Design review of a minibinder for a Flavobacteriaceae GIN domain protein

The starting design was an 86-residue helical minibinder that lay with its first two helices against its target, an auto-transporter adhesin head GIN domain-containing protein from Flavobacteriaceae. All structures and binding effects here are a model's best guesses, and none was measured.

Target sequence: MKIRIKDNSIRLRLTKTDVDDLRNKHVVACRTVISKKKLFQYELRILKDATKISAAFGNGKITLTLSPEIAHVLTETNEITVKGEQNNGSNEKLSLLIEKDLQCLDETEEDQSDMYDNPNSAC

Starting design: GKYFDEKFEEEVERFANFQLNRGKEYFSIRDVLFLFTVYEPDVSEEILEKIKKKVLGGFSDKLNLEKMKELFSRLAEAAAEELAKQ

Co-folded model of the target and the binder:
Amino acid sequence: MKIRIKDNSIRLRLTKTDVDDLRNKHVVACRTVISKKKLFQYELRILKDATKISAAFGNGKITLTLSPEIAHVLTETNEITVKGEQNNGSNEKLSLLIEKDLQCLDETEEDQSDMYDNPNSAC
Amino acid sequence: GKYFDEKFEEEVERFANFQLNRGKEYFSIRDVLFLFTVYEPDVSEEILEKIKKKVLGGFSDKLNLEKMKELFSRLAEAAAEELAKQ
């Protein structure tokens, strides 16, 4: 699973395997070891009590949470993207985007074999 | 049954109404099993397969809201019985 952070915006991109793990295990977890005992983590999680898309940060981890109904849109339908936002306590909004990772027709060095078909071909 | 509490009923209805409002016409057994596994994370795959064999034979793969709630209640009841044997 890929994470993209730009200003007050977080975007997760899920491969076919990531969507299957979300469906079956209710979590997709990723980590990057920055240095000794310093690690950055991010995860996407289904919580039964959630009613919307939300994000939390603590202990070097970003957690995005889906409601069961929104998660079902990603796992059981052909919808590419689900969207949410939350107040960030500074009169601004945090934009949250969770989508299927689409193949790019442009030349790339990334393995695209587990990505979704892209009707538009452009990245 | 007595194993399906008011909280689960409200949550099943919220899930179902969200999908119906998006144009879904009926629910599958797969839709109910997805929701059940989210609500019952302590049910192992082994227990899940046992309760599916006990329960699913009584249901079609085209469920309205009432049949969806009934199936969820039957799965929850069967899971409680299996967990009590442990």

The binder's first helix set F15, F18 and Q19 against the target helix bearing P68, E69 and H72, flanked by salt bridges from binder R14 to target E69 and binder R22 to target E79. From the second helix, D31 hydrogen-bonded to target H72, while F34, V38 and Y39 covered a patch including the target's I46, K48 and A71. Edited positions below always belong to the binder.

With F15M, the binder was predicted to hold the target less tightly. F15 had rested against the target's P68, E69 and H72, and with methionine the model could not place the binder reliably. A flexible chain probably replaced the broad, rigid ring poorly. The edit was dropped.

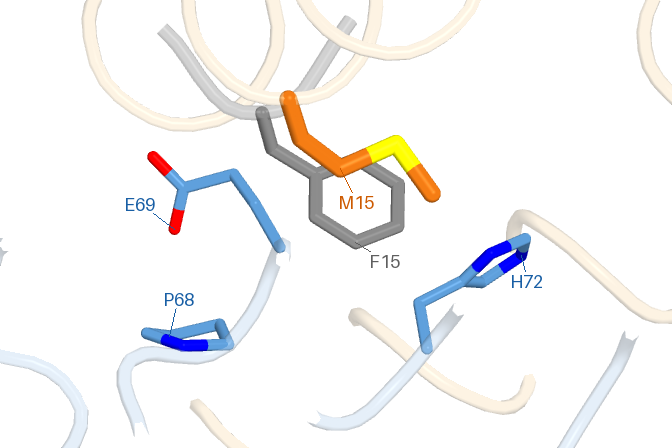
F15M beside target P68, E69 and H72, with the old side chain in gray, the new one in orange and target residues in blue. In every panel, a dashed line is a polar contact in that particular model; the text follows the consensus of the predictions, so the two can differ.

The A80G variant seemed, in the model, to bind about as strongly as the best design so far, still the starting one. Neither residue at this fourth-helix position made lasting contact with the target. Alanine stayed.

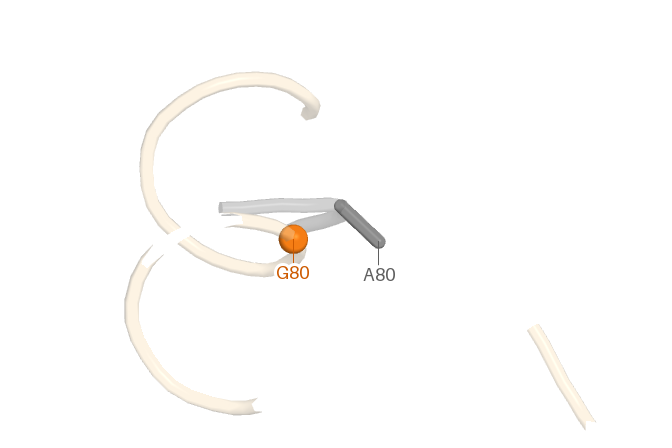
A80G, with no target residue near enough to be drawn.

E9K with R22Q was a predicted loss for binding, and neither was kept. E9 had no stable target partner, but R22 had leaned on target V73 and paired with target E79. The variant's placement was uncertain. Glutamine cannot form that salt bridge, a plausible cost, though E9K may have contributed.

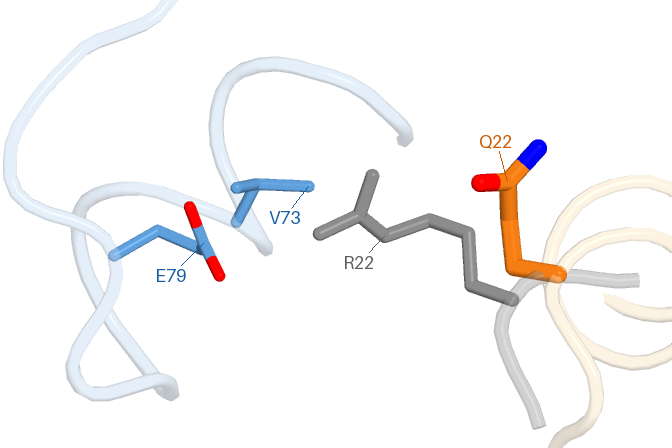
R22Q near target V73 and E79.

F18Y, placed in the best design so far, left predicted binding about where it was. Phenylalanine had touched target E69, and tyrosine touched both E69 and I70. The added hydroxyl appeared tolerable but unhelpful, and F18 remained.

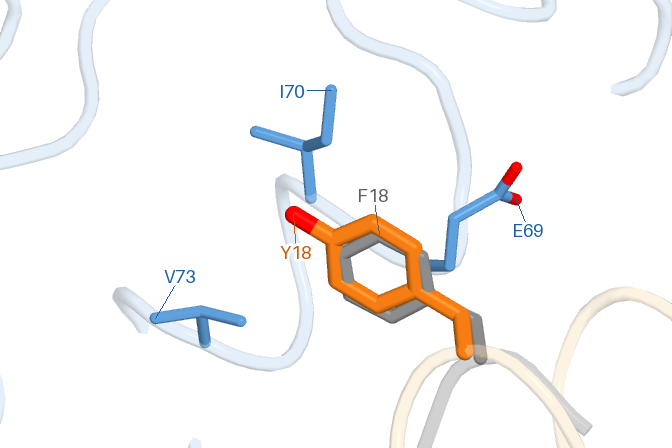
F18Y beside target E69, I70 and V73.

The Q19L variant was computed to engage the target more strongly and became the best design so far. Glutamine had hydrogen-bonded to the backbone of target E69 and lain against H72. Leucine gave up the bond but kept the H72 contact, and binder F34 gained contact with target E76. A nonpolar, helix-favoring side chain may suit the histidine ring better than an amide that is costly to bury.

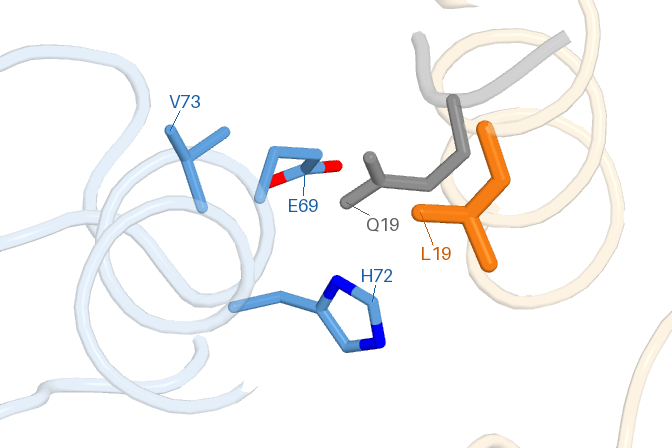
Q19L near target E69, H72 and V73.

With E11R and T37N in place, the model expected the best design so far to be outperformed, and both were carried forward. E11, near the target's acidic D49 at the start, had no consistent contact by this stage, whereas arginine formed a salt bridge with D49. N37 hydrogen-bonded to target H26, as threonine had. The new charge pair is an appealing explanation, but neither edit was tested alone.

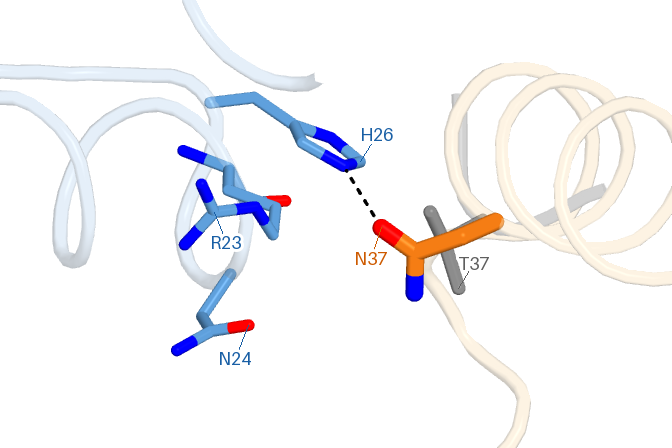
T37N near target R23, N24 and H26.

With F18W and R22Y, predicted binding was much weaker, and both were discarded. Tryptophan kept the contacts with target E69 and I70 but lost V73. Tyrosine exchanged arginine's V73 contact and E79 salt bridge for packing and hydrogen bonds with target T77 and E79. Two bulky rings may have fitted poorly here, although their separate effects are unknown.

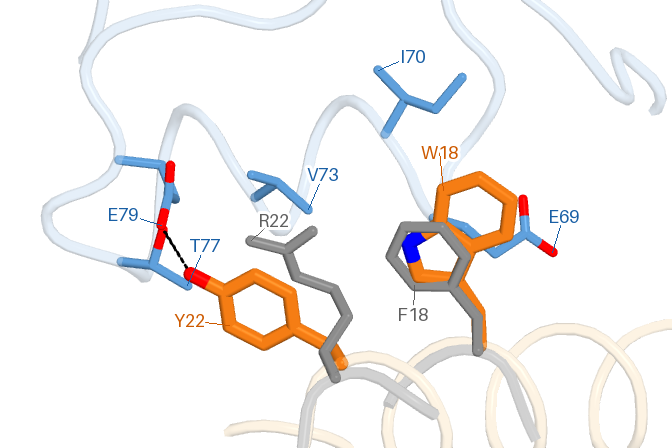
F18W and R22Y among target E69, I70, V73, T77 and E79.

It seemed from the prediction that R11E with L19Y bound about as strongly as the best design so far. Glutamate replaced the salt bridge to target D49 with a like-charge approach. Tyrosine, where leucine had touched only target H72, lay against H72 and V73 and hydrogen-bonded to both, the latter through its backbone. Binder R22 lost its hold on V73 and E79. Gains and losses may have cancelled, so neither salt bridge looked indispensable. R11 and L19 stayed.

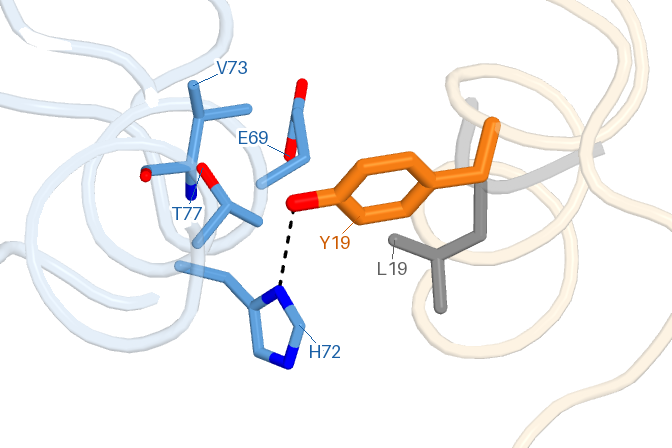
L19Y beside target E69, H72, V73 and T77.

D31N with L35N was a large loss for predicted binding and was set aside. D31 had hydrogen-bonded to target H72, and L35 had only grazed target P68. The variant found no dependable position on the target. Removing the charge could have weakened the histidine bond, or asparagine at 35 could have unsettled the second helix.

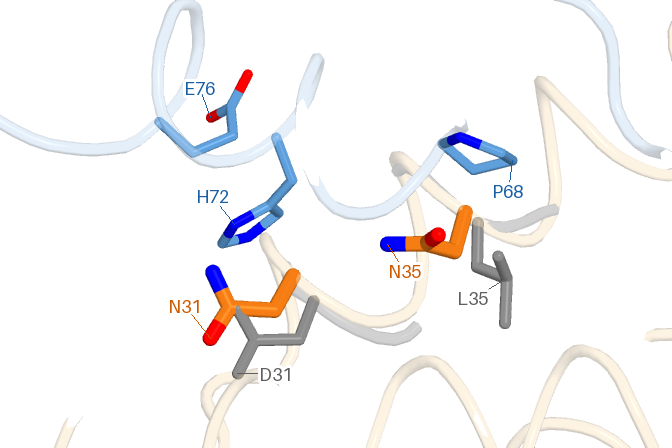
D31N and L35N near target P68, H72 and E76.

Adding D31E and Y39W to the best design so far left modelled binding essentially unchanged. Glutamate preserved the hydrogen bond to target H72 and also lay against it. Tryptophan touched target P68 where tyrosine had touched K48, and binder F15 lost its P68 contact. Either acid seemed workable at 31, but the pair was not adopted.

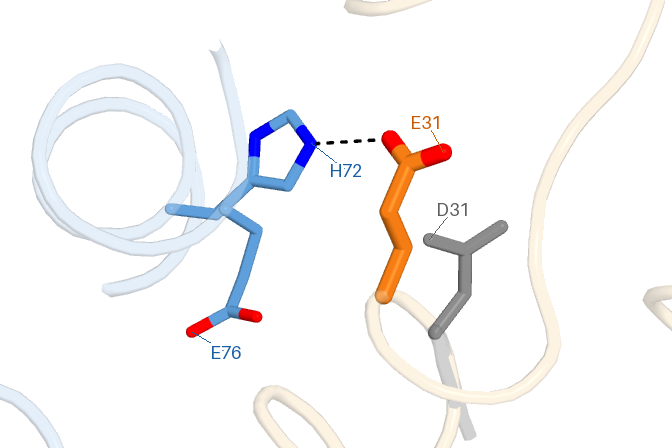
D31E near target H72 and E76.

The variant with F34P and V38A engaged the target far less strongly in the prediction and went no further. F34 had covered the target's A71, H72 and E76, and V38 its I46, K48 and P68. The model could no longer settle on a binding arrangement. Proline disrupts helices and alanine fills less space than valine, so either could have undermined this hydrophobic contact.

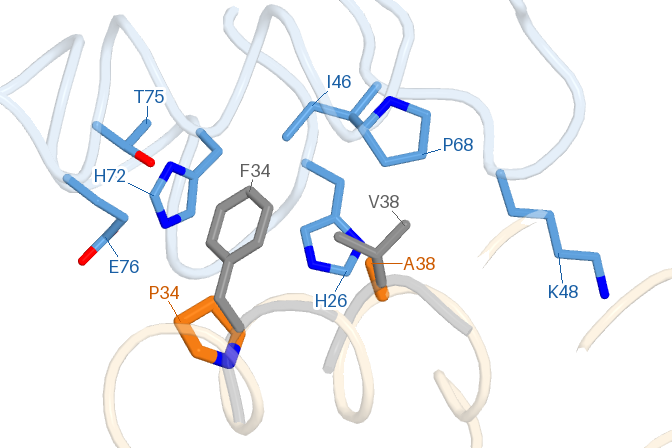
F34P and V38A, laid onto the earlier design's pose, near target I46, K48, P68, H72 and E76.

With R30S in place, the best design so far was expected to be roughly matched. Arginine had formed a salt bridge with target E76 while sitting near the like charge of target R23. Serine did neither, perhaps shedding an attraction and a repulsion together. R30 was retained.

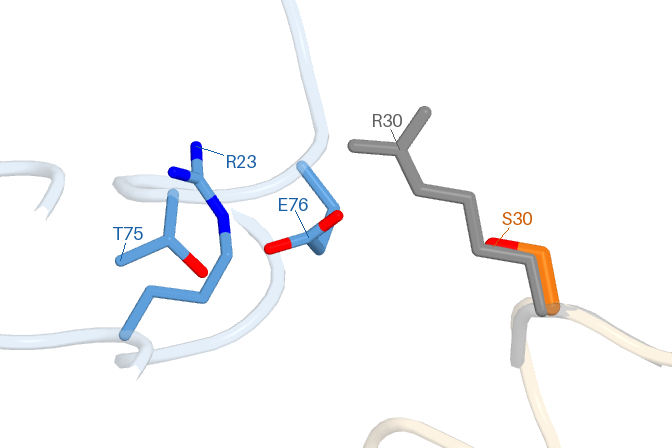
R30S near target R23, T75 and E76.

With M68F, the binder was predicted to bind more tightly, and this became the best design so far. Neither residue at this fourth-helix position touched the target consistently, so contacts do not explain the gain. Better packing within the binder is one possibility.

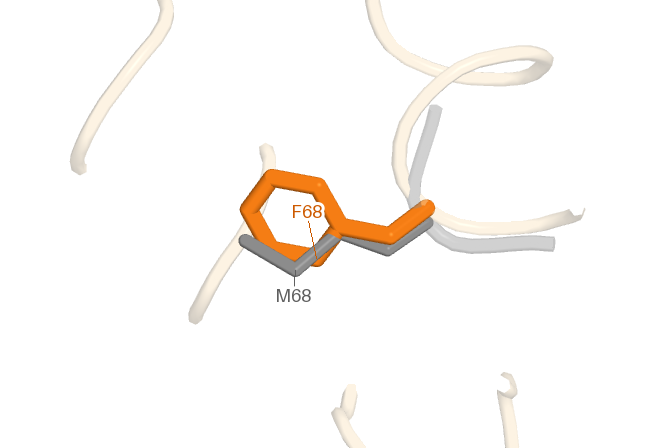
M68F, with no target residue within drawing range.

The variant with L33A and E45Q seemed, by prediction, to bind more strongly than the best design so far, and replaced it. Neither position, in the second and third helices respectively, held the target before or after. Elsewhere, binder K2 gained a backbone hydrogen bond to target K48, and binder R11 settled against D49, near K48's like charge. Binder N37 lost its hydrogen bonds to target R23 and H26, and binder R30 was no longer close to R23. This suggests an indirect adjustment of the fit, attributable to neither edit alone.

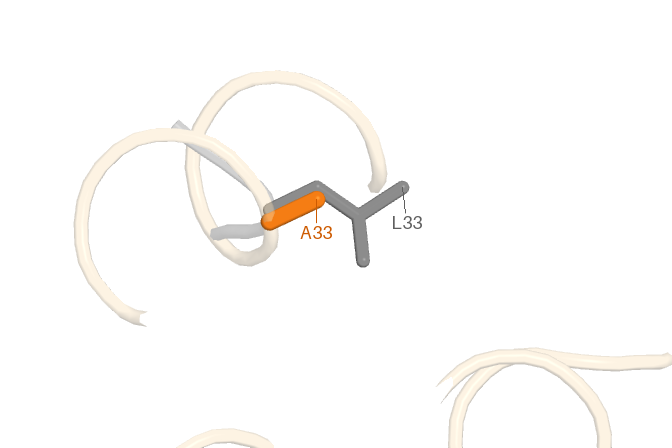
L33A, with no target residue close enough to show.

E49K with S73K was a computed loss for binding and was not kept. Both positions, in the third and fourth helices, lacked regular target contact throughout. Yet the binder's K2 and E40 lost hydrogen bonds to target K48 and H26, and R11 lost its packing with target D49. The added positive charge may have shifted the fit indirectly.

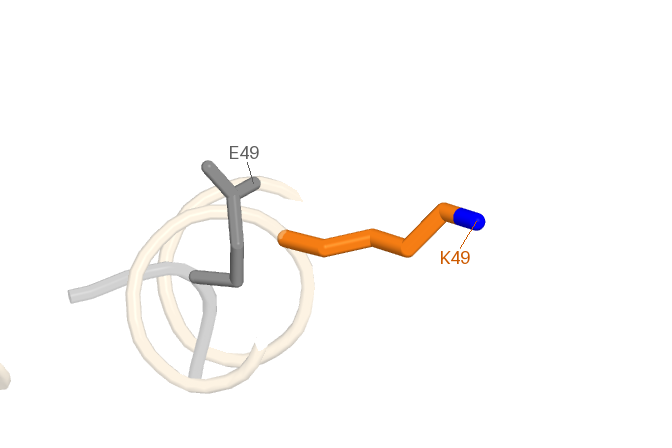
E49K, with no target residue nearby to draw.

R11K and F15M, placed in the best design so far, shifted predicted binding sharply downward, and both were dropped. Lysine still touched target D49 and formed a salt bridge with it. Methionine kept target P68 and E69 but lost H72, and binder K2 lost its bond to K48. Since F15M also did worse alone, it is the likelier cause, though R11K may have added to the loss.

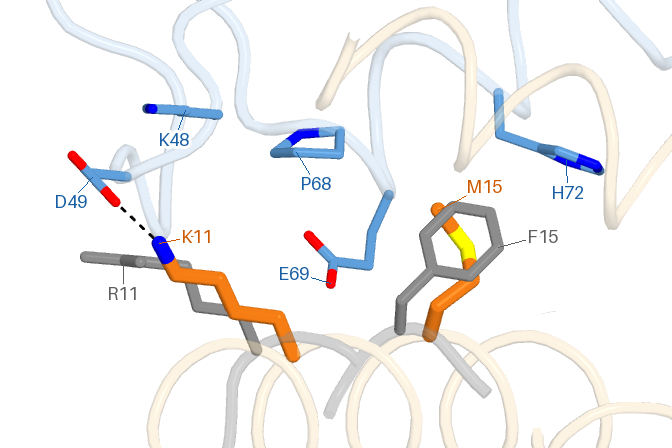
R11K and F15M near target K48, D49, P68, E69 and H72.

The best design overall combined E11R, Q19L, L33A, T37N, E45Q and M68F. It was predicted to bind far better than the start, with a confidently modelled interface.

Final design: GKYFDEKFEERVERFANFLLNRGKEYFSIRDVAFLFNVYEPDVSQEILEKIKKKVLGGFSDKLNLEKFKELFSRLAEAAAEELAKQ

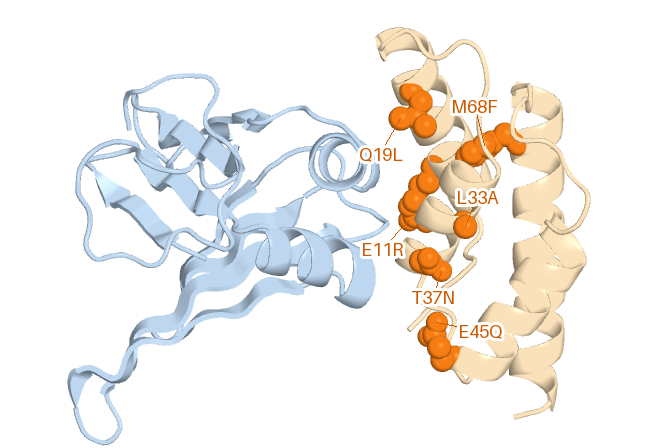
The final complex, with the target in pale blue, the binder in pale orange and side chains that differ from the start as orange spheres.

The predictions favor a largely nonpolar binder face over the target's P68 to V73 stretch and neighboring I46 and K48. Binder F15, F18, L19, F34 and V38 carried that face, with Y39 beside it. The clearest preferences, from single edits, were phenylalanine over methionine at 15 and leucine over glutamine at 19, while 18 accepted phenylalanine or tyrosine. Paired edits suggest keeping an acid at 31 for target H72, a large hydrophobic residue at 34, and valine at 38.

Around the rim, the favored design set arginines at 11, 14 and 22 toward target D49, E69 and E79, although the evidence for 11 and 22 came from pairs and 14 was never varied. Binder R30 appeared dispensable. The predictions argue against F15M and against the pairs that put proline in the second helix, asparagines at 31 and 35, bulky rings at 18 and 22, or lysines at 9 (with R22Q) and at 49 and 73. Positions away from the target also deserve attention, since M68F and the L33A and E45Q pair improved predicted binding without any steady contact of their own.